The binder covers a patch of bacterial GTP cyclohydrolase 1 made up of an exposed β-strand and the helices and loops around it. A miniprotein of 65 residues, it pairs its second strand with that target strand and lays its first helix alongside.

Target sequence: MSHDTFDENDWKRFLKHIGEDPNRPGLHETPARVQKAWRQWTAGYAQDPAEVLKVFEDGAEQYNELIVVRGIPVYSHCEHHLAPFFGKATIGYLPNGKIVGLSKLTRLVDCFARRLQVQERLTTQVAEALMTHLQPKAVGVVVSCRHMCMESRGIRTAGEETVTSAMLGELQPNLALRTEFLALARDK

Starting binder: MVRRPTVVIRVPRSDVDSFDDLLDLLEQAYQELDESSGDESSSFGFVSFDDDDVVLVVERVRRVR

Backbone model:
């Protein structure tokens, strides 16, 4: 028998547990708001990356240049303490007959980011999903995030980012291609 | 056996002021990793902070990884 019902009363118990009064005016709506927020922040579990990447652009069969998209927002929660980590992703790929729209890359990142995560796994999942479902010649992914759990647990360097990367396909052995990708990933 | 497709770079935190500085280290690490032969395997990089240092690890994962 499933017991996965979790409702506003459970959030009220949490507020009391941490020393708050859930009935004070500032917290009156908090149980409902938190319930809704966590549904959104974990919505990725119900999403299938294959479906996100299903539609491709026509007429891209001969496009042979590296495509790089910078500034893709990342908002996720670290599985260790359920603390947020957030930042940006850069995705590059060398097409092999298929190109996806830019909004699809954002949705792919959200699919994996809206889960309890570790940044390394998020990075590899995005890269591997692109390799599997778009079948490009190469994929590069760079994710740079700040982590609340690191800053609040004894690491005091505000603004410091954790960077993870994945280089798949031709990006792994091809120095010139990898140099081009990383140059395009920079803020400058 | 010496097949260690991993590069570790450690620098003082004071040497890193920006995201682009981290990418410079990442690029350096990938170039050092190029000494290992690859048949289009995957490479993964990770930057973390350790006390007074920035630690960057880049490794190559076996074929079909």
């Amino acid at each position: 028998m499933s017991h996965d019902t979790f409702d506003e009363n459970d959030w009220k118990r949490f507020l009391k547990h941490i020393g708050e009064d859930p009935n004070r005016p500032g917290l009156h709506e908090t149980p409902a708001r938190v319930q809704k927020a966590w549904r959104q922040w974990t919505a990725g579990y119900a999403q299938d990356p294959a479906e996100v990447l299903k539609v491709f652009e026509d007429g891209a069969e001969q496009y042979n240049e590296l495509i790089v998209v910078r500034g893709i927002p990342v908002y996720s929660h670290c599985e260790h303490h359920l603390a947020p980590f957030f930042g940006k992703a850069t995705i590059g790929y060398l097409p092999n007959g298929k190109i996806v729209g830019l909004s699809k890359l954002t949705r792919l990142v959200d699919c994996f980011a809206r889960r309890l995560q570790v940044q390394e796994r998020l990075t590899t999942q995005v890269a591997e999903a692109l390799m599997t479902h778009l079948q490009p010649k190469a994929v590069g992914v760079v994710v740079s995030c700040r982590h609340m759990c690191m800053e609040s647990r004894g690491i005091r360097t505000a603004g410091e980012e954790t960077v993870t990367s994945a280089m798949l396909g031709e990006l792994q052995p091809n120095l010139a291609l990898r140099t081009e990708f990383l140059a395009l990933a920079r803020d400058k | 056996m010496v097949r260690r497709p991993t590069v570790v770079i450690r620098v003082p935190r004071s040497d890193v002021d920006s995201f682009d500085d981290l990418l410079d280290l990442l690029e350096q690490a990938y170039q050092e990793l190029d000494e290992s032969s690859g048949d289009e395997s995957s490479s993964f990089g990770f930057v973390s902070f350790d006390d007074d240092d920035v630690v960057l690890v880049v490794e190559r994962v076996r074929r079909v990884r």

All structures and effects described here are a model's predictions, plausible but not checked by experiment. Each variant is made from the template, meaning the best design so far, and compared with it. Residues numbered above 100 are the target's, and all others mentioned are the binder's.

Should I expect Asp24→Trp with Phe44→His to boost binding? On the binder's helix, Asp24 forms a salt bridge with the target's Arg186. On the pairing strand, Phe44 rests against Thr124, Ala166 and Leu168.

Result: No, expect a steep decline. The model cannot place this variant reliably. Losing a charge pair and making a hydrophobic contact more polar could both hurt, but their effects cannot be separated.

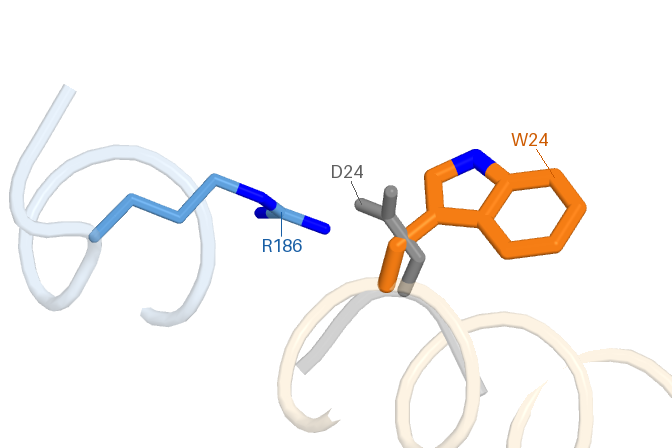
Asp24→Trp beside target Arg186, with the variant overlaid on the template's pose, the old side chain in gray, the new one in orange and target residues in blue. Dashes in these pictures mark polar contacts in a single prediction; only those that persist from model to model count as bonds in the text.

Does the Asp20→Glu variant show enhanced predicted affinity over the template? Asp20, on the helix, touches Arg186 and Asp187 and hydrogen-bonds to the backbone of Asp187 and Lys188.

Result: No, predicted affinity is greatly diminished. No dependable binding arrangement emerges. Glutamate keeps the charge and adds one carbon, which suggests that this spot needs a short side chain.

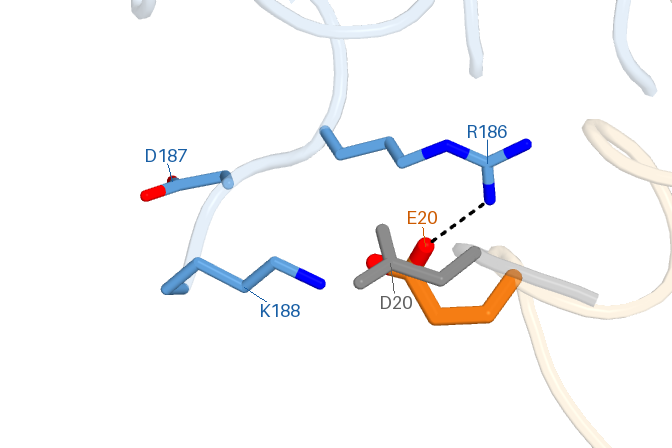
Asp20→Glu with target Arg186, Asp187 and Lys188.

In the computational model, does Arg13→Lys tighten or loosen the complex? From a binder loop, Arg13 hydrogen-bonds to Thr157 and forms a salt bridge with Glu160.

Result: It loosens the modelled complex. The binder's position becomes uncertain. Since lysine is also positive, arginine's broad tip, with its several hydrogen-bond donors, may be what matters.

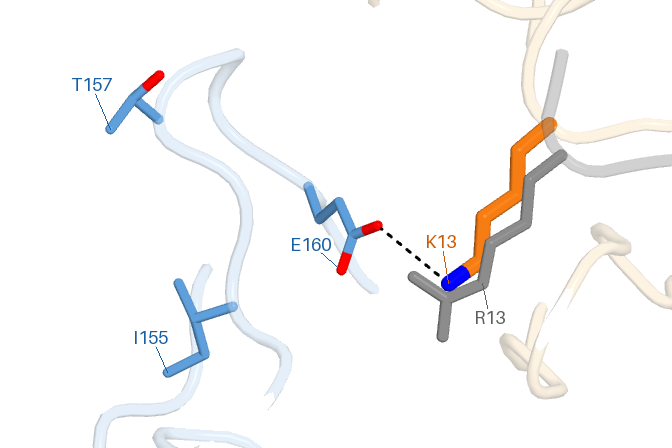
Arg13→Lys with target Ile155, Thr157 and Glu160.

Should I expect Arg13→His with Glu27→Arg to boost binding? Arg13 reaches Thr157 and Glu160, while Glu27, on the helix, hydrogen-bonds to Thr179, lies against Leu182 and pairs with Arg186.

Result: No, expect a large decline. The predicted placement is too doubtful to reveal new contacts. Histidine is shorter than arginine and mostly neutral, and Arg27 would bring a positive charge toward Arg186, so either edit could be responsible.

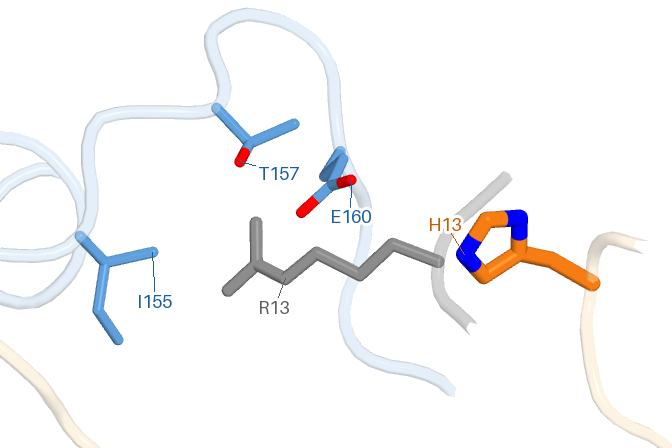
Arg13→His, overlaid on the template's pose, with target Ile155, Thr157 and Glu160.

Does the Phe44→Trp variant show enhanced predicted affinity? The existing ring sits on the target surface formed by Thr124, Ala166 and Leu168.

Result: No, predicted affinity is diminished. Tryptophan touches the same residues, so the contacts do not explain the loss. Its larger ring may fit less comfortably.

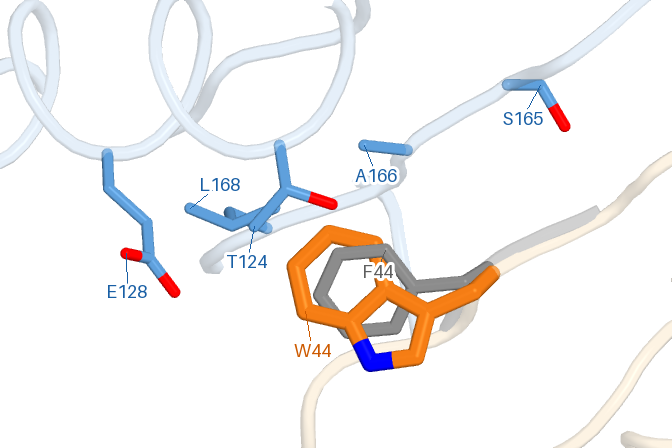
Phe44→Trp with target Thr124, Glu128, Ala166 and Leu168.

In the model, do Leu23→Ala, Tyr30→Phe and Phe44→Leu together tighten or loosen the complex? On the helix, Leu23 meets Ala185 and Arg186, while Tyr30 hydrogen-bonds to Ser165 and leans on Met167 and Arg178. Phe44 covers the patch around Ala166.

Result: They loosen the modelled complex considerably. The binder has no well-defined position. The edits remove nonpolar bulk, a hydroxyl and an aromatic ring, and any of these losses might contribute.

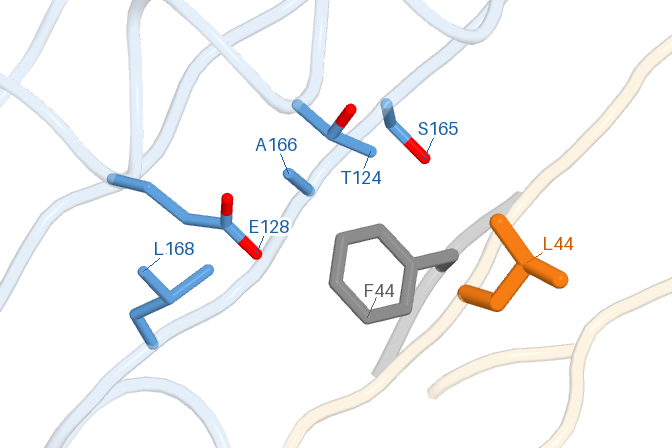
Phe44→Leu, overlaid on the template's pose, with target Thr124, Ala166 and Leu168.

Should I expect Asp20→Met to boost binding? Asp20 hydrogen-bonds to the backbone at the target's C-terminal end, but also sits near the like charge of Asp187.

Result: No, expect a sharp decline. The model finds no convincing way to seat the binder. Methionine removes the charge, but it is long, like glutamate, and poorly suited to hydrogen bonding, which probably outweighs any relief.

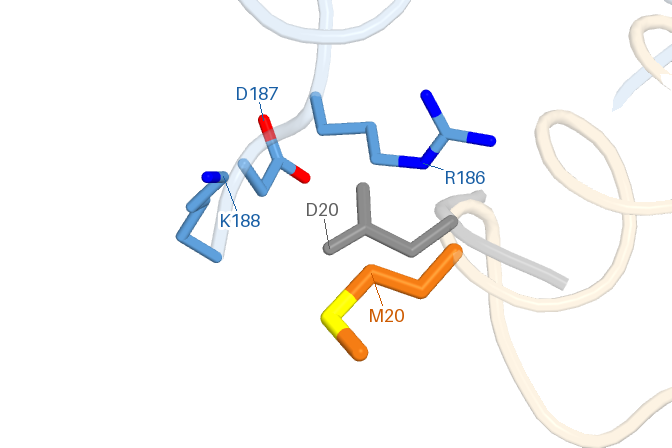
Asp20→Met, overlaid on the template's pose, with target Arg186, Asp187 and Lys188.

Does the variant with Ser36→Lys and Phe44→Tyr show enhanced predicted affinity? Ser36, on the helix, has no lasting contact with the target, whereas Phe44 lies on Thr124, Ala166 and Leu168.

Result: Yes, predicted affinity is enhanced, and both edits enter the template. Tyr44 keeps the ring's contacts and adds a hydrogen bond to Glu128, while Lys36 finds no steady partner. The new hydroxyl is a plausible explanation, although neither edit is tested alone.

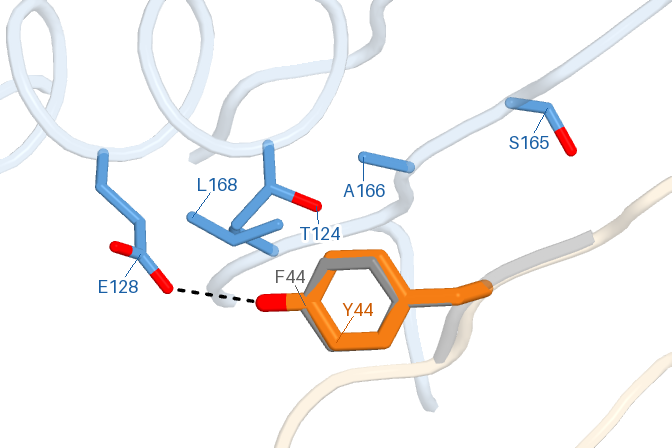
Phe44→Tyr with target Thr124, Glu128, Ala166 and Leu168.

In the model, does Asp39→Lys tighten or loosen the complex? Asp39 lies in the loop between the binder's helix and pairing strand, with no consistent target contact.

Result: It loosens the modelled complex, so the template keeps Asp39. Lys39 reaches Pro173, and the binder's Arg60 comes against Gln172. These gains do not explain the decline, and they show that extra contacts need not improve a design.

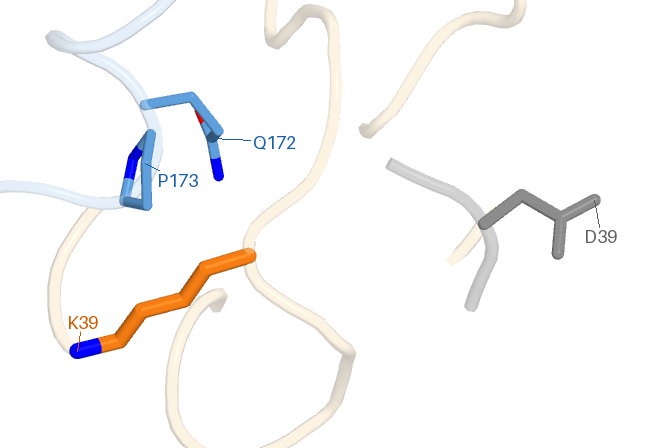
Asp39→Lys with target Gln172 and Pro173, the template overlaid on the variant's pose.

Should I expect Asp34→Ala to boost binding? Asp34, toward the end of the helix, forms a salt bridge with the target's Arg178.

Result: No, expect a large decline. Alanine only grazes Gln172 and Arg178. The binder's Gln31 picks up a hydrogen bond to Arg178, but Gly45 loses one to Ser165, and Asp20 no longer rests against Asp187. The salt bridge may therefore help position the whole binder.

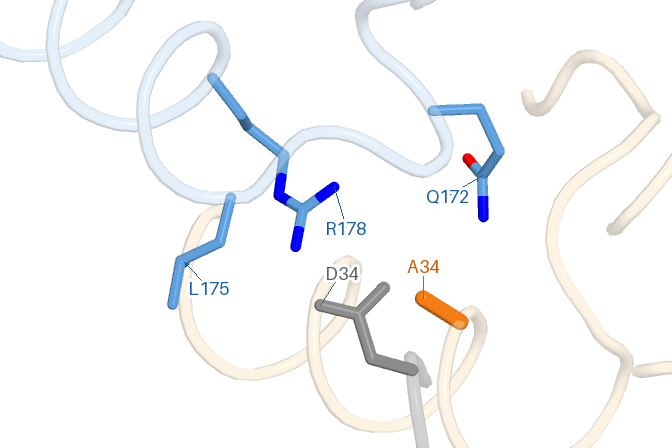
Asp34→Ala with target Gln172, Leu175 and Arg178.

Does the Asp20→Asn variant show enhanced predicted affinity? Asp20 lies against Arg186 and the negatively charged Asp187, bonding to the backbone of Asp187 and Lys188.

Result: Yes, predicted affinity is enhanced, and Asn20 joins the template. It retains the packing and the bond to Asp187, though not the one to Lys188. Elsewhere, Arg60 meets Gln172 and Arg63 hydrogen-bonds to Thr132. Asparagine probably relieves repulsion while staying both short and polar, which neither glutamate nor methionine does.

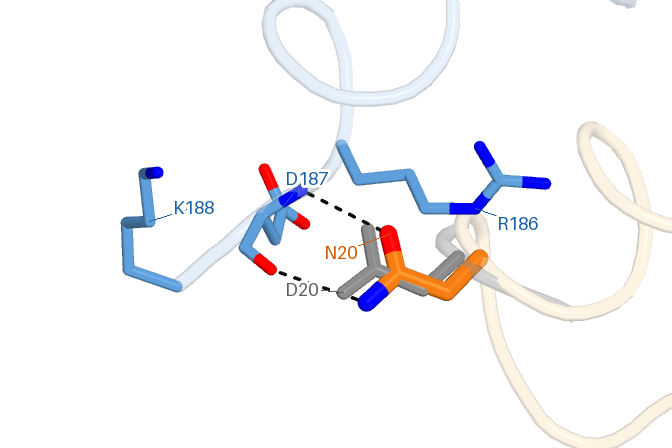
Asp20→Asn with target Arg186, Asp187 and Lys188.

In the model, do Asp34→Asn and Arg60→Tyr tighten or loosen the complex? Asp34 pairs with Arg178, and Arg60, on the binder's third strand, touches Gln172.

Result: They loosen the modelled complex greatly and are not kept. Both new residues hydrogen-bond to Gln172, but the salt bridge to Arg178 disappears, as does the one between Glu27 and Arg186. Ser42 also parts from Leu168, and Arg63 from Met131. Taken with the alanine result, this suggests that position 34 needs its charge, though Tyr60 may share the blame.

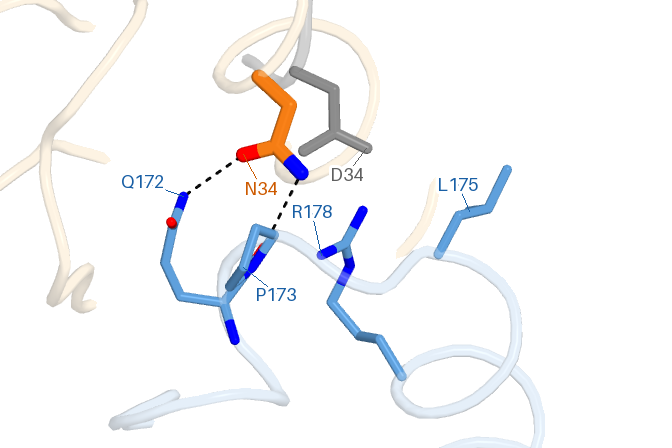
Asp34→Asn with target Gln172, Pro173, Leu175 and Arg178.

Should I expect Phe46→Ile to boost binding? Phe46, on the pairing strand, lies against the target's Glu120 and Thr164.

Result: No, expect essentially no change, and the template stays as it is. Isoleucine touches the same residues, although Arg63 loses its contacts with Met131 and Thr132. An aromatic ring seems unnecessary at position 46.

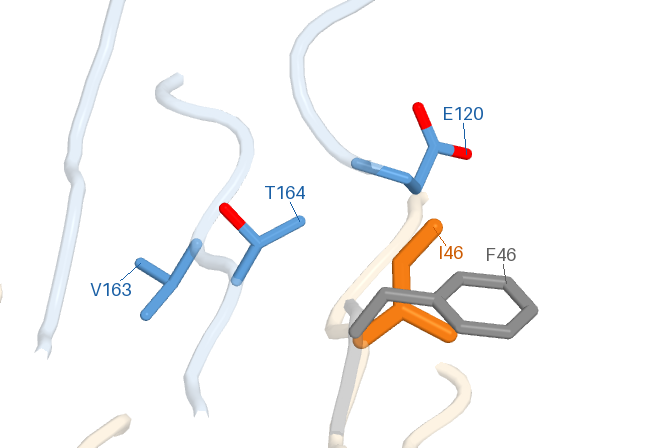
Phe46→Ile with target Glu120, Val163 and Thr164.

Does the variant with Tyr30→Glu, Phe46→Ile and Val47→Phe show enhanced predicted affinity? Tyr30 bonds to Ser165 and touches Met167 and Arg178, and Phe46 meets Glu120 and Thr164. Val47 both rests on Val163 and pairs with its backbone.

Result: Yes, predicted affinity is enhanced, and all three edits pass into the template. The new residues keep those contacts, apart from the bond to Ser165. Leu26 now reaches Met167, while Ser42 and Arg63 lose contacts and Arg60 nears the like charge of Arg178. Glu30 may complement Arg178, and Phe47 may cover Val163 more fully. Ile46 makes little difference alone, but the other two edits cannot be disentangled.

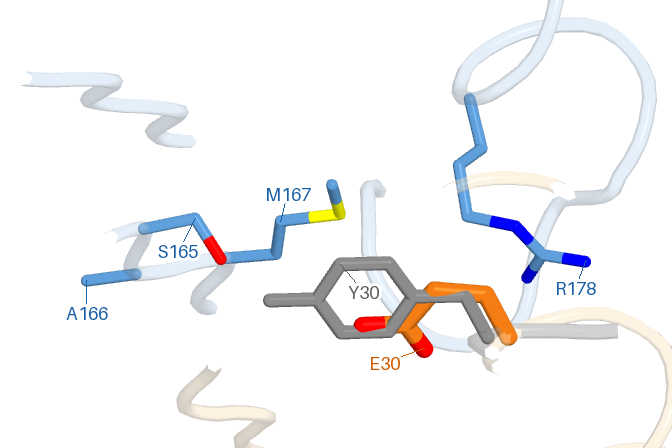
Tyr30→Glu with target Ser165, Ala166, Met167 and Arg178.

In the model, do Asp34→Ala, Ser41→Ala and Asp50→Glu tighten or loosen the complex? Asp34 pairs with Arg178. On the pairing strand, Ser41 shares a backbone hydrogen bond with Gly169, and Asp50 has no regular target partner.

Result: They loosen the modelled complex and are not kept. Ala34 scarcely reaches Gln172 and Arg178, Ala41 touches Gly169 without the hydrogen bond, and Glu50 remains unengaged. Glu30 gains bonds to Gln172 and Gln31 to Arg178, while Arg60 withdraws from both target residues. Losing the salt bridge is again a likely cause, though it is not isolated here.

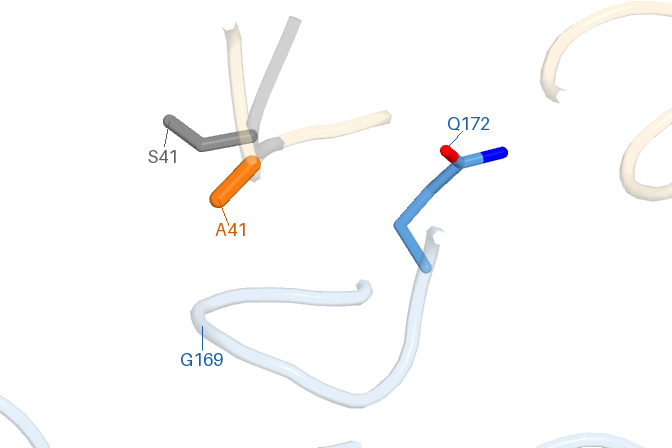
Ser41→Ala with target Gly169 and Gln172.

The best design overall carries Asp20→Asn, Tyr30→Glu, Ser36→Lys, Phe44→Tyr, Phe46→Ile and Val47→Phe. It is predicted to bind far better than the starting binder, with a confidently modelled interface.

Final binder: MVRRPTVVIRVPRSDVDSFNDLLDLLEQAEQELDEKSGDESSSYGIFSFDDDDVVLVVERVRRVR

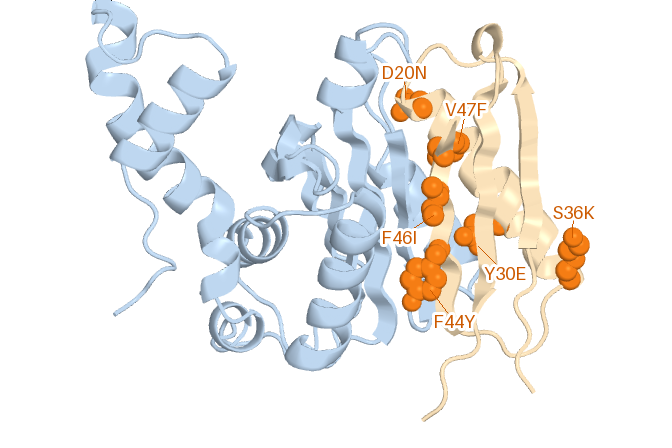
The whole final complex, with the target in pale blue, the binder in pale orange and side chains that differ from the start as orange spheres.

The predictions favor a binder strand whose backbone, at positions 41, 43, 45 and 47, pairs with the target's Gly169, Met167, Ser165 and Val163. Position 44 does best with a single six-membered ring over Thr124, Ala166 and Leu168. The best design uses tyrosine, although its bond to Glu128 does not persist in the final model. Position 46 accepts isoleucine or phenylalanine, and position 47 accommodates phenylalanine against Val163.

Along the helix, the favored design has hydrophobic side chains at 19, 22, 23 and 26, and a short, neutral, polar one at 20. Acidic residues face the target's arginines, with Asp24 and Glu27 at Arg186, and Glu30 and Asp34 at Arg178.

The predictions argue against removing the charge at 34, lengthening residue 20, or placing tryptophan at 44 or lysine at 39. They also favor keeping Arg13, even though it is not among the final model's contacts. Replacing the acids at 24 and 27 looks risky too, though that evidence comes only from combined edits.